Researcher: The target is a DUF1934 domain-containing protein from an Oscillospiraceae bacterium.

Target sequence: MKDNAIISLKTLQNIEGESEVNEIELKTKGTFAQKNGKFYIIYEESELTGFEDTTTTIKVTDDMVSMTRSGKFNSRMVFKCGQKRLCSYETPYGVIPVAVNPTRLESKLSEDGGQVNIEYTLDIDNSEYLRNRLNLTVEKTVG

Starting minibinder: MLFFFLERLFRELGIKSASIRLDSDDDHYLSVKIGGRTFPIAVDRDTSRDDLARAVREVYDASRDRDTPLPVRV

The predicted pose of the binder on its target:
Amino acid sequence: MKDNAIISLKTLQNIEGESEVNEIELKTKGTFAQKNGKFYIIYEESELTGFEDTTTTIKVTDDMVSMTRSGKFNSRMVFKCGQKRLCSYETPYGVIPVAVNPTRLESKLSEDGGQVNIEYTLDIDNSEYLRNRLNLTVEKTVG
Amino acid sequence: MLFFFLERLFRELGIKSASIRLDSDDDHYLSVKIGGRTFPIAVDRDTSRDDLARAVREVYDASRDRDTPLPVRV
Repeated sequence: MKDNAIISLKTLQNIEGESEVNEIELKTKGTFAQKNGKFYIIYEESELTGFEDTTTTIKVTDDMVSMTRSGKFNSRMVFKCGQKRLCSYETPYGVIPVAVNPTRLESKLSEDGGQVNIEYTLDIDNSEYLRNRLNLTVEKTVG
Repeated sequence: MLFFFLERLFRELGIKSASIRLDSDDDHYLSVKIGGRTFPIAVDRDTSRDDLARAVREVYDASRDRDTPLPVRV
């Protein structure tokens, strides 16, 4: 597929119980597609994002979002409210067990793009507990 | 864990806000906010993690000396 969209990912993260918030935003080219009532957002990672030679596919349905990395680094993180799930998260430094617990999921996507918002907590290797707010924005382009 | 490398680097340096711009064909950059100032760092498509980390550390060091010209290229 060819790039037809600008994908924006904005994360706000704080350590559980602390008020200080860290913010990182990515804007990148990617592909936005709709098939059988489901939305697909696809973009290439890089050394800058920490996942060289890796493609990220975000699948959005009415009540679920999944983020799948495929290539040099492989993982699948699934967001469905009410379900705490384990992910074997492959990184350049090894595989890390991560428990993902989504507390809010809102999708406002159409064939023209839109936004997805996810609030979730992470338990990283039973040692670090983070709260996250993710805003995903898709803007289709003509080019 | 969306930005694994940068999350680790920024935590090490105490950088709390940054943006990564890869939405054009030619101009890619990382902007970091330190002490209320924003420092753009131009990168190439082939910039290694080590080179990027060195550039971010140079910007951090320069932010502590307000008379020092800021490096903006990797």

Modeller: All structures here are modelled, and the binding effects estimated from them have not been tested experimentally.

Researcher: The first round gives the binder tyrosine in place of Phe5, threonine in place of Arg11 and histidine in place of Asp23. What happens?

Modeller: Predicted binding is much weaker. Thr11 loses arginine's salt bridge to target Glu128, and His23 keeps contact with target Lys27 but leaves Ile6 and Thr28. Position 5 makes little contact either way. Either loss could matter.

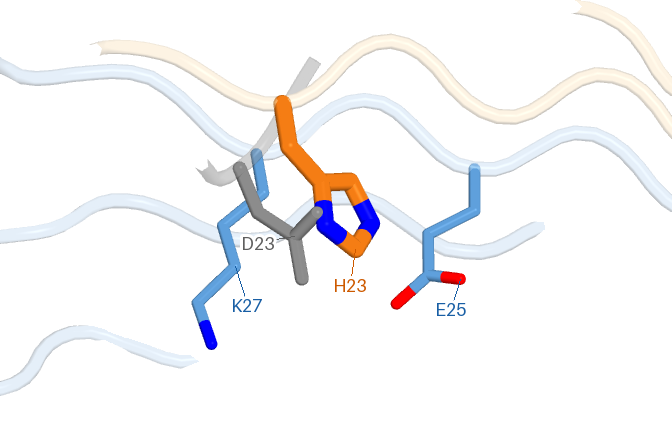
Histidine (orange) in place of binder Asp23 (gray) near target Glu25 and Lys27 (blue), with the old binder overlaid on the new pose. Dashes in these pictures mark polar contacts in a single prediction; the discussion ignores those that don't recur across predictions.

Researcher: Back on the starting design, what about arginine in place of Phe3 and threonine in place of Glu7?

Modeller: That is computed to be unfavorable. Phe3 lies against target Thr11, Ile24 and Leu26, whereas arginine only grazes the surface, probably because a charge suits this largely nonpolar patch poorly. Position 7 has little contact to lose.

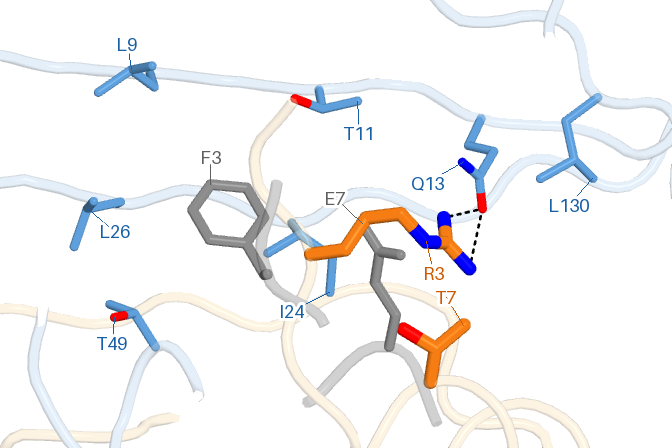
Arginine and threonine in place of binder Phe3 and Glu7, near target Thr11, Gln13, Ile24 and Leu26.

Researcher: And lysine in place of Ile20, with alanine in place of Val43?

Modeller: This is expected to be a much weaker binder. Ile20 touches target Leu26 and pairs its backbone with target Glu25 and Lys27, while Val43 meets target Leu48. Losing hydrophobic packing is a plausible cause, but the variant cannot be placed reliably, so its contacts are unknown.

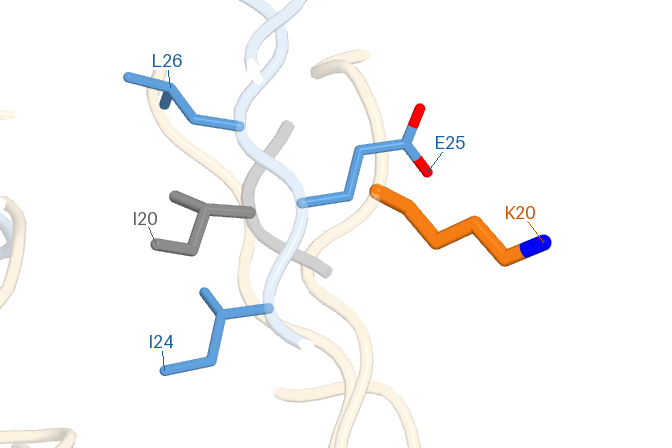
Lysine in place of binder Ile20, overlaid on the earlier pose beside target Ile24, Glu25 and Leu26.

Researcher: How do isoleucine in place of Phe10 and histidine in place of Thr47 fare?

Modeller: Predicted binding is weaker. Ile10 keeps the contact with target Ile24 and adds Asn22, and position 47 still only brushes target Glu47. These local contacts don't explain the decline.

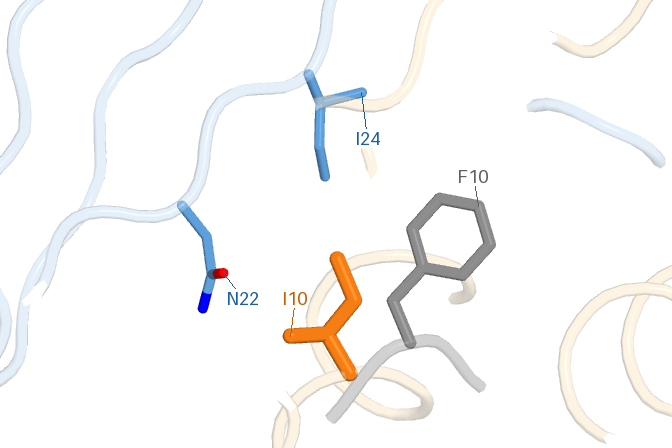
Isoleucine in place of binder Phe10, beside target Asn22 and Ile24.

Researcher: What about methionine in place of both Phe3 and Leu6, with lysine in place of Leu52?

Modeller: The combination is computed to be unfavorable. Met3 keeps target Ile24 and reaches Thr49 but gives up Thr11 and Leu26, and binder Leu2 leaves target Met67 and Leu134. Met6 changes little, while Lys52 adds a hydrogen bond to the backbone of target Glu47. Looser packing at the binder's N-terminus may outweigh that bond.

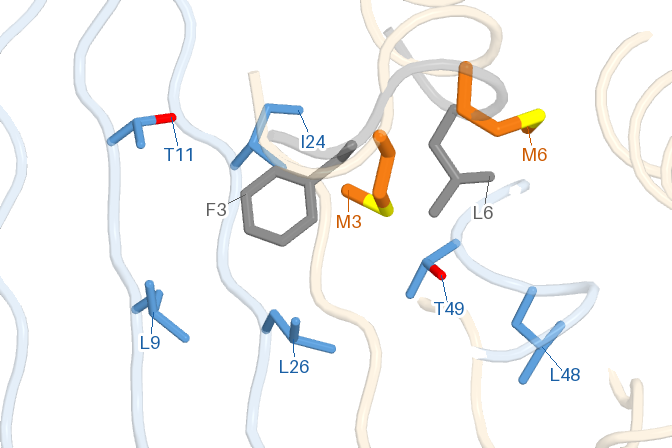
Methionines in place of binder Phe3 and Leu6, near target Thr11, Ile24, Leu26 and Leu48.

Researcher: Next come tyrosine in place of Ile15 and lysine in place of Ser48.

Modeller: Predicted binding is far weaker. Lys48 gains a salt bridge to target Glu47, and Tyr15, like isoleucine, hardly reaches target Asn22. Elsewhere, backbone bonds to target Glu23 and Glu25 disappear, and binder Ile20 comes off target Leu26. The cause is unclear, but a new salt bridge guarantees nothing.

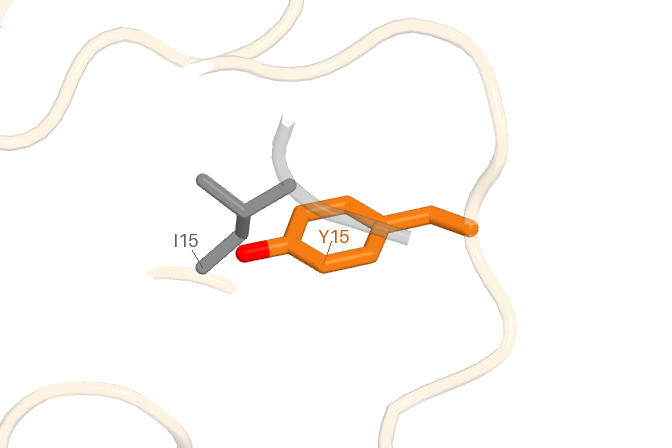
Tyrosine in place of binder Ile15, with the old binder overlaid on the new pose and no target residue close enough to draw.

Researcher: What of lysine in place of Arg21, alanine in place of Leu22 and histidine in place of Arg49?

Modeller: They are computed to be strongly unfavorable. Alanine keeps the backbone bond to target Lys27 but loses leucine's reach to Leu26 and Leu48. His49 loses the salt bridge to target Glu52 and the contacts with Glu47, and Lys21 draws back from target Lys27. Lost packing and lost charge pairing may both contribute.

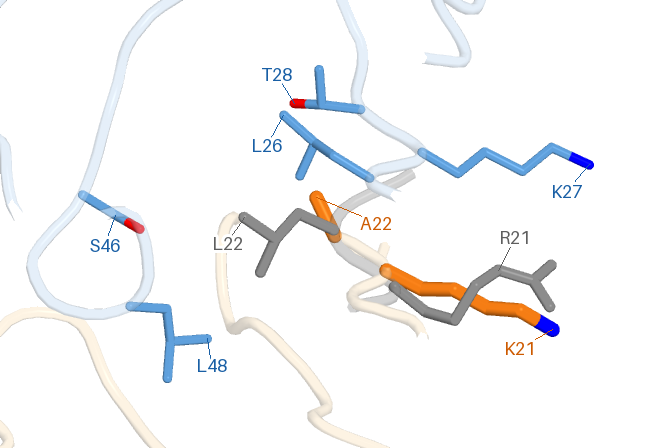
Alanine and lysine in place of binder Leu22 and Arg21, near target Leu26, Lys27 and Leu48.

Researcher: And tyrosine in place of Phe4, with leucine in place of Ser24?

Modeller: The result is expected to be a weaker binder. Tyr4 keeps the same target partners, Phe51, Thr91, Tyr93 and Ile96, while Leu24 adds contact with target Leu26 and Thr28 and a backbone bond to Lys27. Burying tyrosine's hydroxyl might be costly, though the contacts don't settle it.

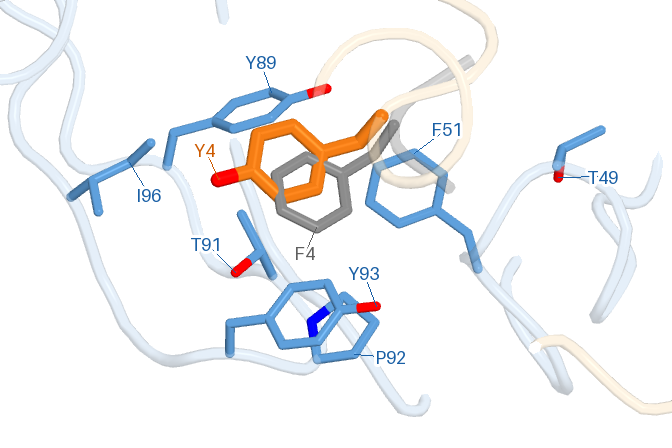
Tyrosine in place of binder Phe4, among target Phe51, Thr91, Tyr93 and Ile96.

Researcher: The next round has lysine in place of Ile15 and glutamine in place of Arg21.

Modeller: Predicted binding is much weaker. Lys15 gains contact with target Glu20. Gln21 removes a positive charge beside target Lys27, but also loses arginine's packing against it. That packing may be worth more than the repulsion costs, although neither mutation is tested alone.

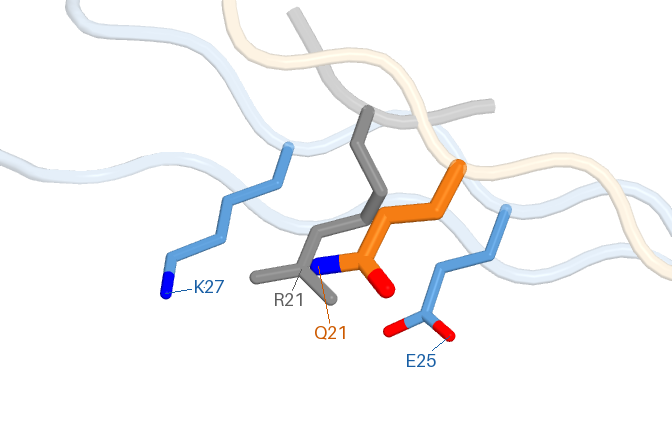
Glutamine in place of binder Arg21 near target Glu25 and Lys27, with the old binder overlaid on the new pose.

Researcher: What about leucine in place of Phe10 and isoleucine in place of Ser19?

Modeller: Predicted binding is stronger, and this replaces the starting design as the best design so far. Leu10 keeps the contact with target Ile24, and Ile19 rests against target Glu25, which serine scarcely reaches. Beta-branched residues favor strands, so isoleucine may also steady the pairing with the target. Both mutations carry forward.

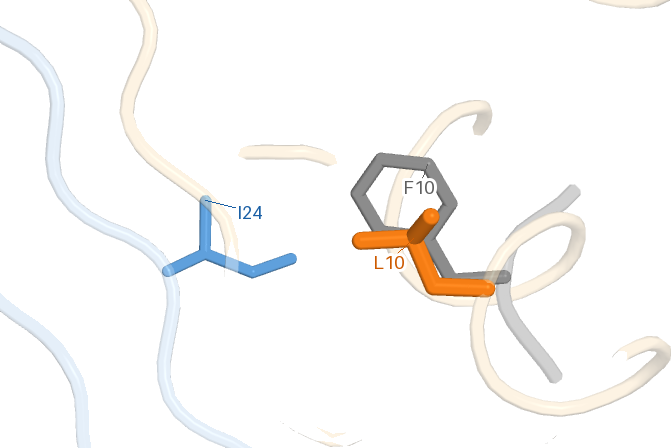
Leucine in place of binder Phe10, beside target Ile24.

Researcher: On that design, how do isoleucine in place of Met1 and leucine in place of Phe5 fare?

Modeller: They are computed to be unfavorable. Ile1 keeps target Tyr89 and trades Ile124 for Met77 and Leu122, while Leu5 gains target Gly50. Flexible methionine may fit better, but the contacts give no clear reason.

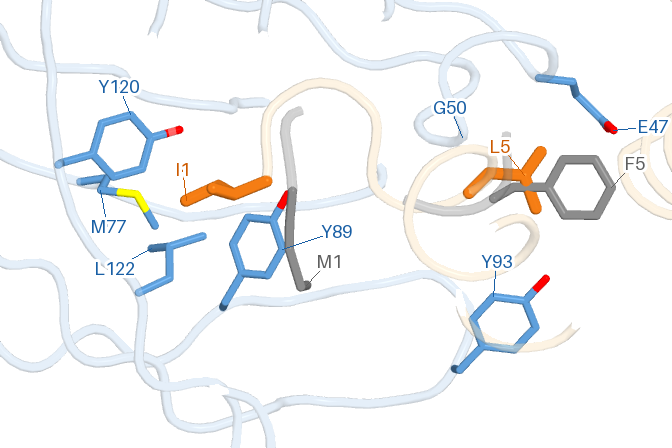
Isoleucine and leucine in place of binder Met1 and Phe5, near target Gly50, Met77, Tyr89 and Leu122.

Researcher: And isoleucine in place of Leu2, histidine in place of Ile19 and aspartate in place of Val43?

Modeller: A weaker binder is expected. Ile2 preserves leucine's contacts, and His19 adds a hydrogen bond to target Glu25. Asp43, however, loses valine's contact with target Leu48, which suggests that a carboxylate is a poor partner for that leucine.

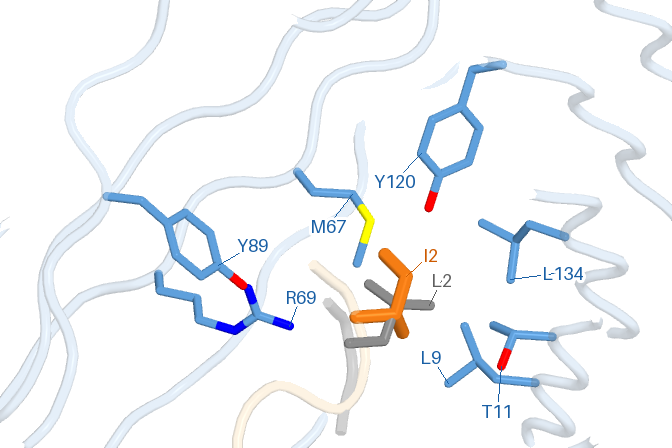
Isoleucine in place of binder Leu2, near target Thr11, Met67, Arg69 and Leu134.

Researcher: What follows from lysine in place of Phe3 and glutamate in place of Asp44?

Modeller: Predicted binding is far weaker. No dependable pose emerges, so the new contacts are unknown. Asp44 has little contact to begin with, so I suspect the charge replacing the ring against target Thr11, Ile24 and Leu26.

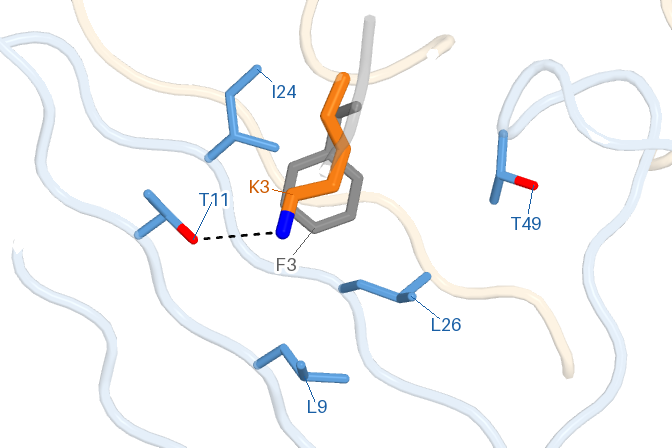
Lysine in place of binder Phe3, with target Thr11, Ile24 and Leu26.

Researcher: Next are histidine in place of Arg45 and glutamate in place of Arg49.

Modeller: The pair is computed to be strongly unfavorable. His45 loses hydrogen bonds to the backbone of target Glu44 and Glu45. Glu49 gives up target Glu47, Pro92 and the Glu52 salt bridge, bonding to Tyr93 instead. This acidic stretch of the target probably prefers a positive partner.

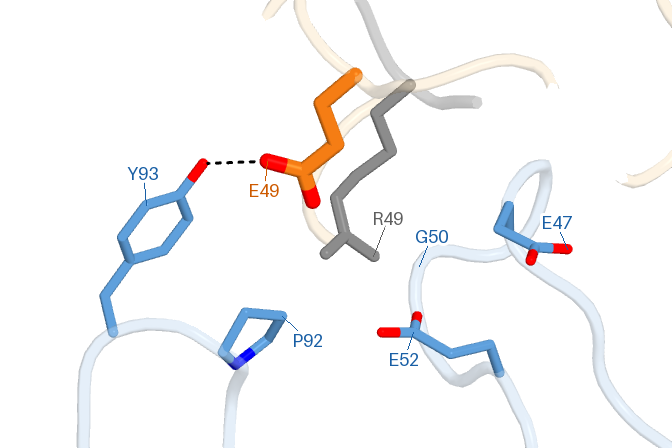
Glutamate in place of binder Arg49, near target Glu47, Glu52, Pro92 and Tyr93.

Researcher: What about proline in place of Leu2, asparagine in place of Ser17 and isoleucine in place of Asp25?

Modeller: This is expected to be a stronger binder, and it becomes the best design so far. Pro2 keeps the backbone bond to target Arg69 and trades Leu134 for Leu9. Unlike serine, Asn17 hydrogen-bonds to target Val21 and Asn22. Ile25 exchanges a salt bridge with target Lys29 for packing across Ile6, Lys27, Thr28 and Lys29. Both ends of the binder strand may be better anchored, though no mutation earns separate credit. Backbone bonds from binder Lys16 and Ala18 to target Glu23 and Glu25 vanish, as in several unfavorable rounds, so that loss alone doesn't decide an outcome.

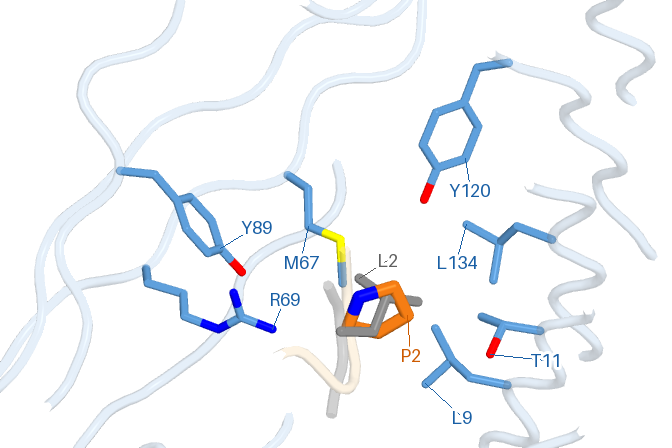
Proline in place of binder Leu2, near target Leu9, Thr11, Met67 and Arg69.

Researcher: With those kept, what about tyrosine in place of Leu6 and leucine in place of Ser24?

Modeller: Predicted binding is stronger, and both are kept. Tyr6 retains target Ile24 and also reaches Leu48, packing against it and hydrogen-bonding to its backbone. Leu24 keeps the backbone bond to target Lys27 and adds Leu26. The same leucine appears in the unfavorable pair with Tyr4, so its own contribution is uncertain.

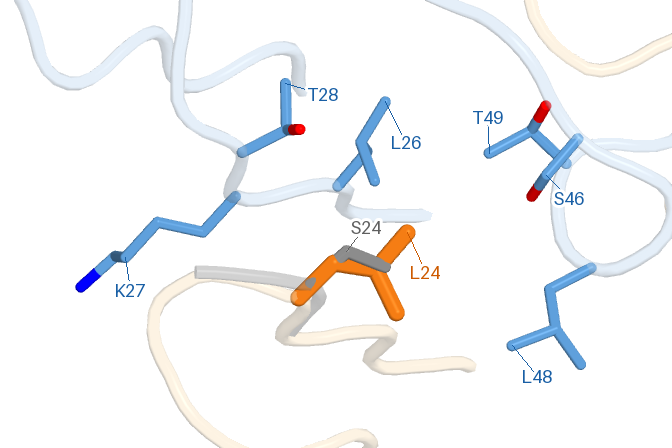
Leucine in place of binder Ser24, near target Leu26, Lys27, Thr28 and Leu48.

Researcher: Which design is best overall?

Modeller: That last one, with predicted binding far stronger than at the start and a confidently modelled interface. Its new residues are Pro2, Tyr6, Leu10, Asn17, Ile19, Leu24 and Ile25.

Final sequence: MPFFFYERLLRELGIKNAIIRLDLIDDHYLSVKIGGRTFPIAVDRDTSRDDLARAVREVYDASRDRDTPLPVRV

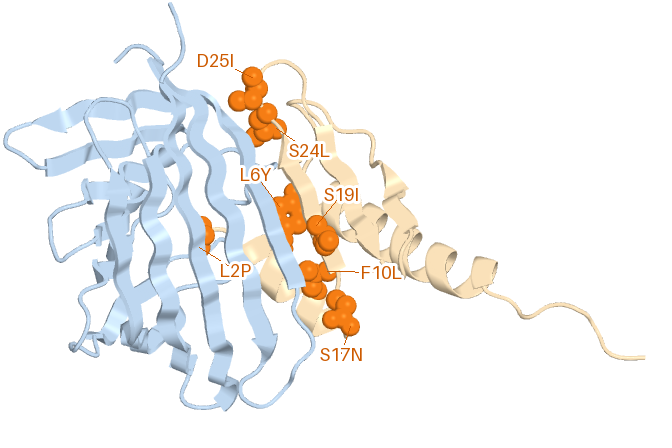
The final complex, with the target pale blue, the binder pale orange and the side chains that differ from the start as orange spheres.

Researcher: So what does this target want from a binder?

Modeller: The predictions favor backbone pairing along target residues 21 to 27, supported by nonpolar side chains at binder positions 19, 20, 22, 24 and 25 and a hydrogen-bonding asparagine at 17. They also favor a hydrophobic N-terminus: Met1 against target Tyr89, Pro2 against target Met67, Phe3 over target Ile24 and Leu26, and Phe4 among target Phe51, Tyr93 and Ile96. Binder Tyr6, Leu22, Val43 and Leu52 surround target Leu48, while binder Arg11 and Arg49 pair with target glutamates.

The changes to avoid, judging from combined mutations, are charges at binder positions 3, 20 or 43, a smaller side chain at 22, and removal of the arginines facing the target's acidic loop. Extra contacts alone do not reliably strengthen predicted binding.